Scientist: What surface does this nanobody cover? Its target is a carrier domain-containing protein from Streptomyces.

The target sequence is: MTPPQSLDDDAGDIMATQLAQAWHMTFGTPPDESSNFYEAGGQSIDAARMASAAAQSLPQVEDLDAHLMTSLLNEERWADVVRSGREFIAQSPRDPDLGTAG

The starting nanobody is: QVQLVESGGGSVQAGGSLRLSCAASGNTFSVLLMGWFRQAPGKEREGVAALFPEVGFTYYADSVKGRFTVSLDNAKNTVYLQMNSLKPEDTALYYCAATTKDPGPLILPPEAYDYWGQGTQVTVSA

Folding the sequences together gives this model.
């Protein structure tokens, strides 16, 4: 049996799912682990749009949109973007009443 | 060509508030990014806040986060900077700036911006 997920794991899963959906909508294909934002044709406005869309699902995580935008623009691989976002969420202060996602 | 005109500067006591306006005209449809900058005497110009108007995404320098808010009135092509809890170190000439090009990975450096206003003075006394 796998151990139960923490609230941080749930928020990280939501972030990753929402960001992948935004990537798919922006570039027409889902990301894989090695996907690179610039090689996919991304510009800074695309990163801002994708980061905003993903962060809307986690309003309790302050500054998540700014973090995700920076990560999309600066990390070489999708896997690194996701890992960085999960680390950010894990280090962020949280209100447990606001942290539940469906 | 984009023209930018700032207004709303003035003098306030520490803890006070001011709202700056930046009216944009010309080829405003082409603007990708707008920013607010400030330059205190003897210092380099520094980015304070940025906005991607089409998306509504905003970004703030750490020194103003939680105190300053950028907003946009599309009908007036005007960007606002609401400055609350002002401190003497916020004293500076404030500039509005814009670019029609992809700014690259950093959006607070002044090198990312092609169009500039003439500035409006903000003075915060102790």
């Amino acid at each position: 049996m796998t151990p139960p997920q923490s609230l941080d794991d749930d928020a990280g899963d939501i972030m990753a799912t929402q960001l992948a959906q935004a990537w798919h909508m922006t570039f027409g294909t889902p990301p894989d682990e090695s996907s690179n934002f610039y090689e996919a044709g991304g510009q800074s406005i695309d990163a801002a749009r994708m980061a905003s869309a993903a962060a809307q699902s986690l309003p309790q995580v302050e500054d998540l949109d700014a973090h995700l935008m920076t990560s999309l623009l600066n990390e070489e691989r999708w896997a690194d973007v996701v890992r960085s976002g999960r680390e950010f969420i894990a280090q962020s202060p949280r209100d447990p009443d606001l942290g539940t996602a469906g | 060509q984009v023209q930018l005109v700032e207004s709303g500067g003035g003098s306030v006591q520490a803890g006070g508030s001011l709202r700056l306006s930046c009216a944009a005209s010309g080829n405003t449809f082409s603007v990708l990014l707008m920013g607010w900058f400030r330059q205190a005497p003897g210092k380099e110009r520094e980015g304070v806040a940025a906005l991607f108007p089409e998306v509504g995404f905003t970004y703030y320098a750490d020194s103003v986060k939680g105190r300053f808010t950028v907003s946009l009135d599309n009908a007036k092509n005007t960007v606002y900077l609401q400055m609350n809890s002002l401190k003497p170190e916020d004293t500076a000439l404030y500039y509005c700036a814009a670019t029609t090009k992809d700014p690259g990975p950093l959006i607070l450096p002044p090198e990312a911006y092609d169009y500039w206003g003439q500035g409006t003075q903000v003075t915060v006394s102790a």

Colleague: It covers a mostly helical patch, where the target's nonpolar I45, A48, A66, M69 and L73 lie among polar residues such as Q43, S44 and R49. All structures and binding outcomes here are computed, not measured. Numbering runs sequentially along each chain, without an antibody scheme.

Scientist: The first round is D102Y, in the binder's CDR3. What happens?

Colleague: It is predicted to be strongly deleterious. Aspartate rests against target Q43 and hydrogen-bonds to both the backbone and side chain of S44. Tyrosine gives no reliable binding arrangement, probably because its large ring cannot reproduce those bonds.

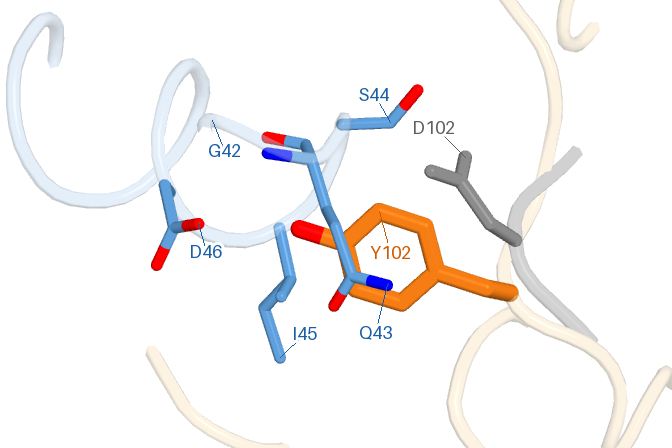
D102Y is overlaid on the parent's pose near target Q43, S44 and I45, with the old side chain gray, the new one orange and target residues blue. Throughout, dashed lines are the polar contacts of just the one model drawn; some don't hold up in repeat predictions, and the text doesn't count them.

Scientist: What about P105Y, in the same loop?

Colleague: It scores below the parent sequence. Proline only grazes target Y38, S44, L73 and N74, whereas tyrosine settles against Y38 and L73. However, binder F57 loses target A66, and the loop may miss proline's rigidity.

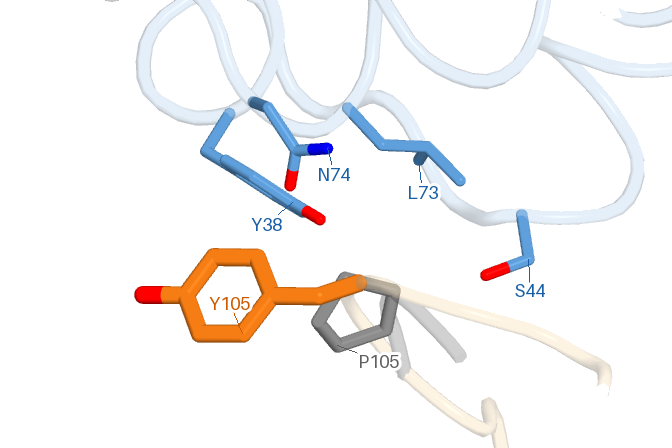
P105Y is shown with target Y38, S44, L73 and N74.

Scientist: And F52V, in CDR2?

Colleague: The modelled interface deteriorates. Phenylalanine spans target S44, I45, A48 and M69, while valine reaches only I45 and A48, suggesting it is too small. Binder E54 picks up target R49, but binder V55 loses target I45.

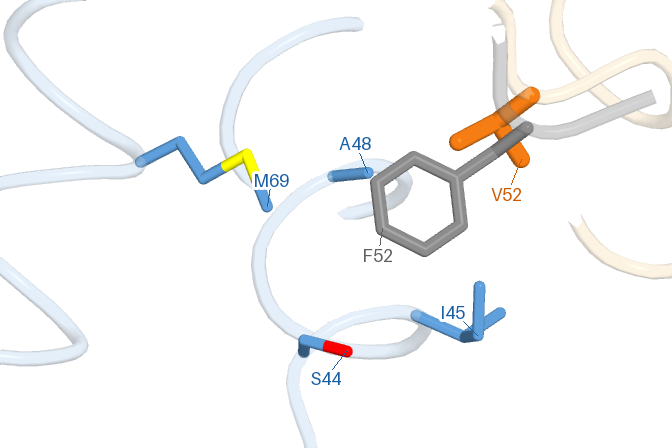
F52V is shown with target S44, I45, A48 and M69.

Scientist: How does F52W fare?

Colleague: It is expected to enhance affinity and joins the parent sequence. Tryptophan keeps phenylalanine's contacts and adds a hydrogen bond to target S44, which its ring NH makes possible. That apparently outweighs losing binder F57's contact with target A66 and binder G104's backbone bond to target S44.

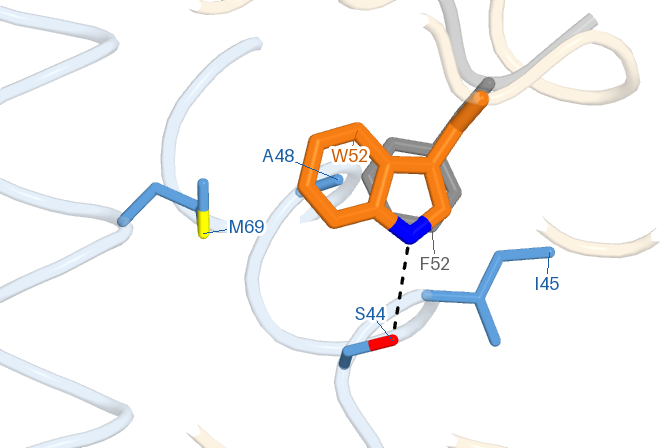
F52W appears beside target S44, I45, A48 and M69.

Scientist: What does G104M do in CDR3?

Colleague: It ranks far lower. Glycine just brushes target Y38, S44 and L73, and with methionine the binder cannot be placed confidently. The loop may need glycine's small size or backbone freedom.

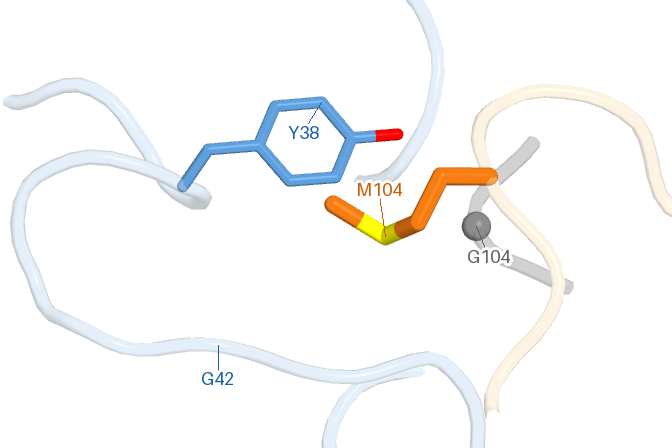
G104M is shown with target Y38 and G42.

Scientist: And P105F, next door?

Colleague: This substitution is expected to reduce affinity sharply. Proline now lies against target L73, while phenylalanine leaves no dependable model of the complex. Since tyrosine also does poorly, proline may shape the loop in a way these aromatics cannot.

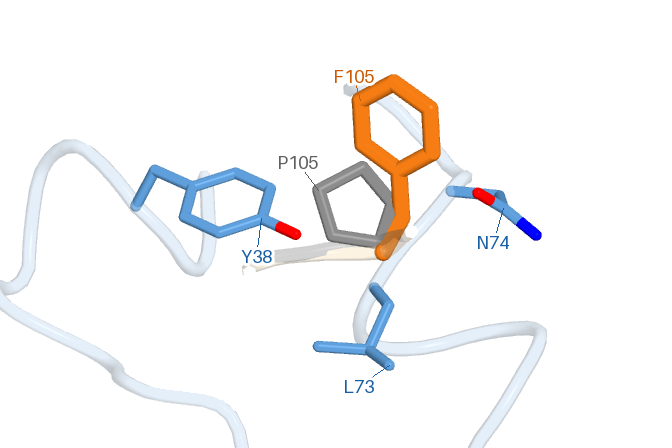
P105F appears beside target Y38, L73 and N74.

Scientist: How does the round with D102E go?

Colleague: It scores far below the parent sequence. Glutamate keeps the contact with target Q43 and the hydrogen bonds to S44, and adds packing against S44, while binder Y59 loses target M69. Those contacts hardly explain so large a drop; perhaps the longer side chain bonds only under strain.

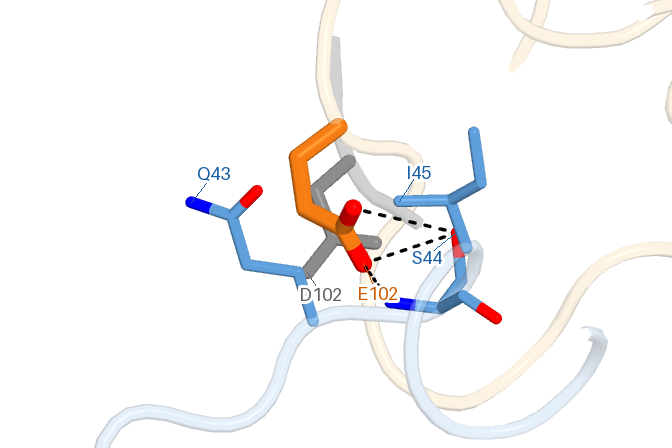
D102E is shown with target Q43, S44 and I45.

Scientist: What about L32I, in CDR1?

Colleague: It is predicted to be beneficial and is carried forward with W52. Neither residue touches the target consistently, so contacts offer no explanation. Branching nearer the backbone might help support the binding loops.

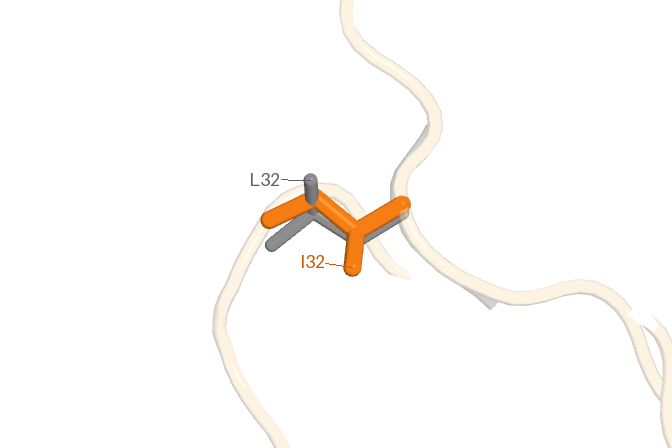
L32I is shown with no target residue close enough to draw.

Scientist: And V55I, in CDR2?

Colleague: The modelled interface improves, so I55 enters the parent sequence. Valine contacts target I45 and R49, and isoleucine also reaches A48. Its extra carbon plausibly fills nonpolar space along the helix.

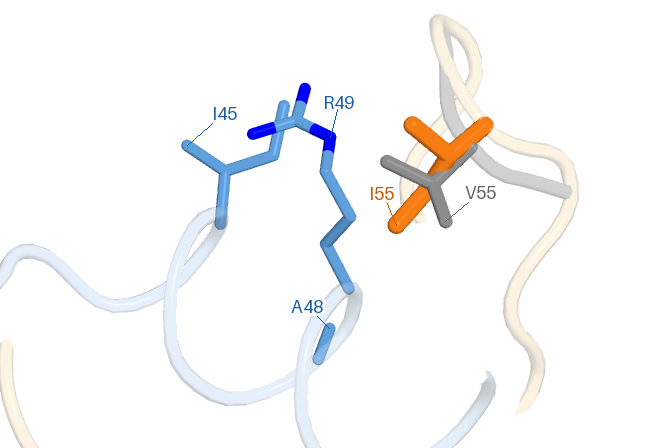
V55I appears beside target I45, A48 and R49.

Scientist: What follows from F57L, in that loop?

Colleague: The design ranks much lower. Phenylalanine covers target A48, S52, D65 and M69, and leucine gives up S52. Binder G104 regains its bond to target S44, but binder W52 loses its own, and binder E54 and I55 both leave target I45. The broad ring may help seat the whole loop.

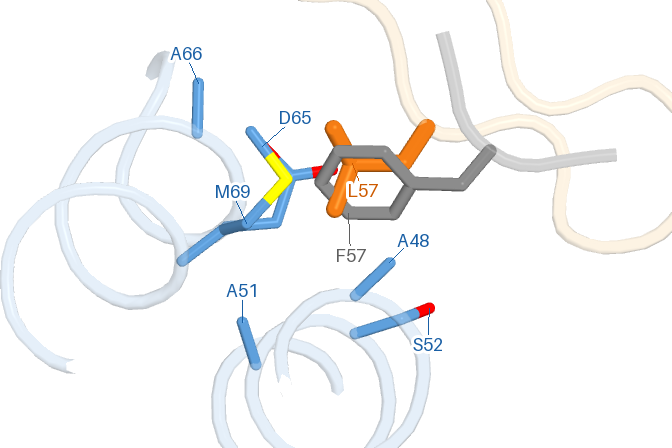
F57L is shown with target A48, S52, D65 and M69.

Scientist: How about I107Y, in CDR3?

Colleague: A large loss of affinity is expected. In the current parent sequence, isoleucine touches target L73. Tyrosine keeps that and adds target M69 and a hydrogen bond to T70. Yet binder I55, Y59 and P103 lose target I45, M69 and S44, respectively, as though the bulkier residue displaces the rest of the interface.

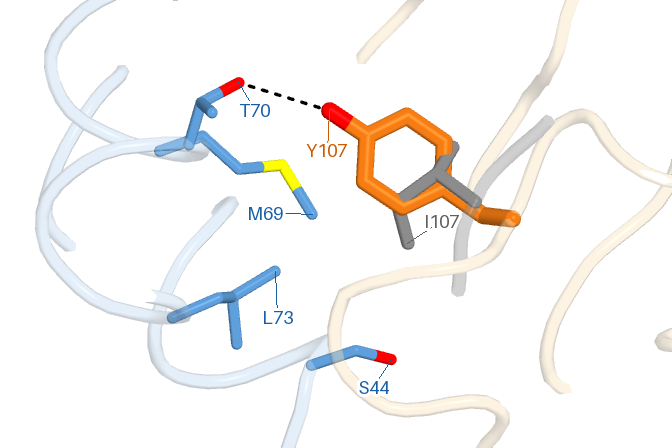
I107Y appears beside target S44, M69, T70 and L73.

Scientist: And Y59M, in CDR2?

Colleague: It ranks lower. Tyrosine lies across target A66 and M69, whereas methionine holds only A66, and binder W52 loses target A48. A flat ring probably covers this surface better than a flexible chain.

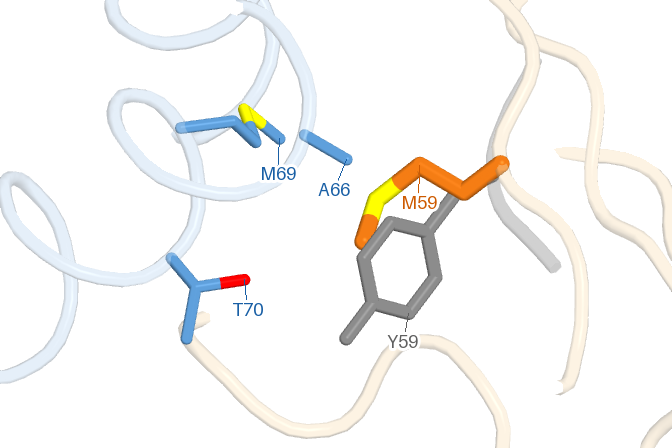
Y59M is shown with target A66, M69 and T70.

Scientist: What does D102L do in CDR3?

Colleague: The modelled interface deteriorates severely. Aspartate's hold on target Q43 and S44 gives way to an uncertain placement of the binder. Leucine is similarly branched, but its side chain cannot hydrogen-bond, which is the likely problem.

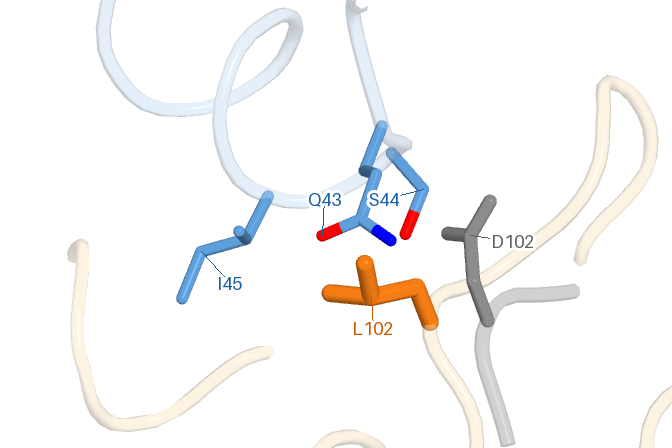
D102L is overlaid on the parent's pose near target Q43, S44 and I45.

Scientist: And D102N?

Colleague: It too scores far below the parent sequence, with no trustworthy bound arrangement. Asparagine nearly matches aspartate in size, but trades a charged carboxylate for a neutral amide. Taken with glutamate, this suggests that the site at target S44 needs both negative charge and short reach.

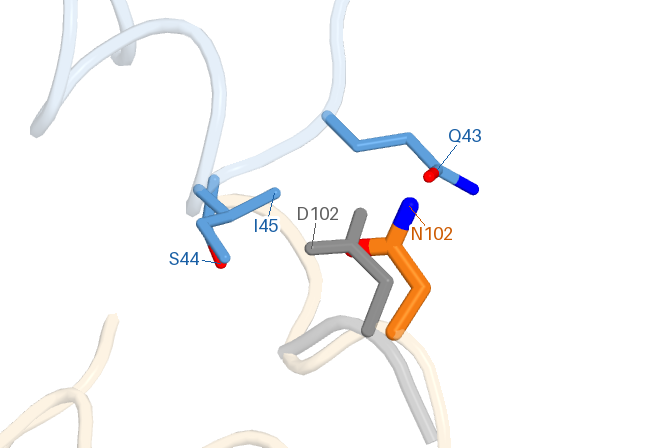
D102N is overlaid on the parent's pose beside target Q43, S44 and I45.

Scientist: What happens in the round with E54D, in CDR2?

Colleague: It is predicted to be highly deleterious. Glutamate touches target I45 and by now forms a salt bridge with R49, while aspartate makes no lasting contact, presumably because it falls short. Binder W52 loses its bond and packing with target S44, and binder I55 loses target I45, although binder P105 gains target Y38.

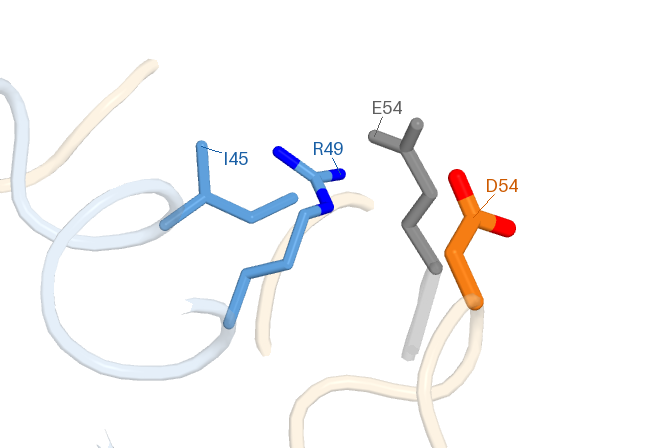
E54D is shown with target I45 and R49.

Scientist: How about I32V, in CDR1?

Colleague: It is predicted to be neutral, and I32 stays. Isoleucine only skims target S44, and valine has no stable contact. Binder P105 loses target L73 at no evident cost. Both side chains branch near the backbone, unlike leucine, which may be what matters.

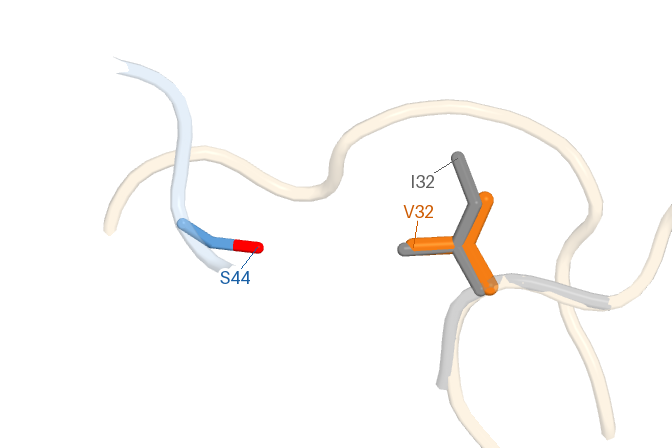
I32V appears beside target S44.

Scientist: And the substitution I55R, in CDR2?

Colleague: It is expected to reduce affinity greatly. Isoleucine fits against target I45, A48 and R49, but arginine yields no convincing complex. A long, positive side chain probably suits neither the nonpolar patch nor the like charge of R49.

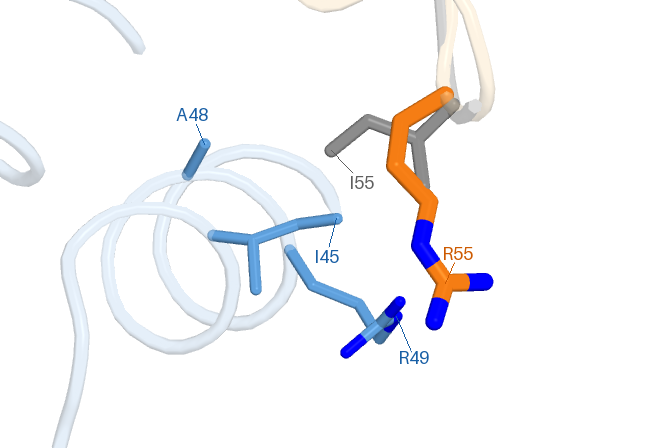
I55R is overlaid on the parent's pose near target I45, A48 and R49.

Scientist: What about W52Q, in the same loop?

Colleague: It ranks far lower. Tryptophan bonds to target S44 and covers S44, I45, A48 and M69, while glutamine leaves the binder's position unresolved. Glutamine can also donate a hydrogen bond, so the missing aromatic surface is the likelier cause.

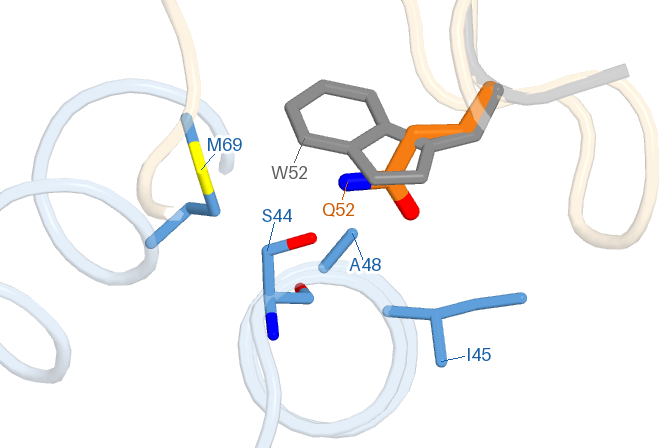
W52Q is overlaid on the parent's pose near target S44, I45, A48 and M69.

Scientist: Which design is best overall?

Colleague: The one carrying L32I, F52W and V55I. It scores far above the starting nanobody, and its interface is predicted with confidence.

Its sequence is: QVQLVESGGGSVQAGGSLRLSCAASGNTFSVILMGWFRQAPGKEREGVAALWPEIGFTYYADSVKGRFTVSLDNAKNTVYLQMNSLKPEDTALYYCAATTKDPGPLILPPEAYDYWGQGTQVTVSA

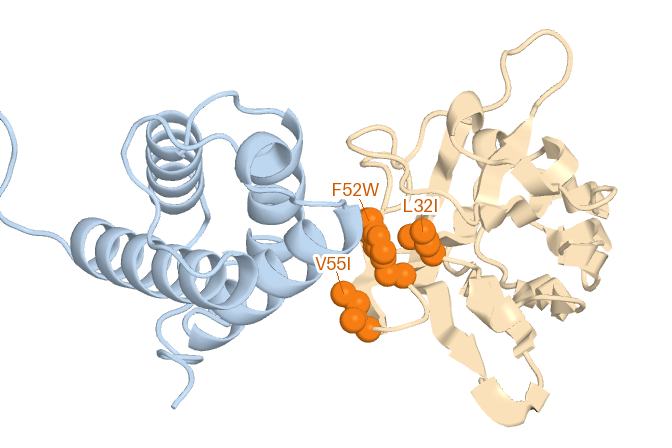
The whole final complex shows the target in pale blue and the binder in pale orange, with side chains that differ from the start as orange spheres.

Scientist: So what does this target want from a binder?

Colleague: The predictions favor an aromatic CDR2 over the target's helices. Binder W52 covers target I45, A48 and M69 and bonds to S44, while binder F57 and Y59 extend the coverage to target S52, D65 and A66. Binder I55 supplies nonpolar packing along target I45, A48 and R49.

They also favor acids of particular lengths: binder E54 to reach target R49, and binder D102 to bond with target S44. In CDR3, glycine at 104 is preferred, with P105 and I107 against target L73, and in CDR1, position 32 suits isoleucine or valine. The binder's framework K65 forms a salt bridge with target D63, and binder P103 touches target S44, though neither is tested by substitution.

The predictions argue against shrinking the CDR2 aromatics, adding bulk at binder positions 104, 105 or 107, putting arginine at 55, or replacing either acid, even with a close relative. A new local contact may be a poor trade when others are lost across the interface.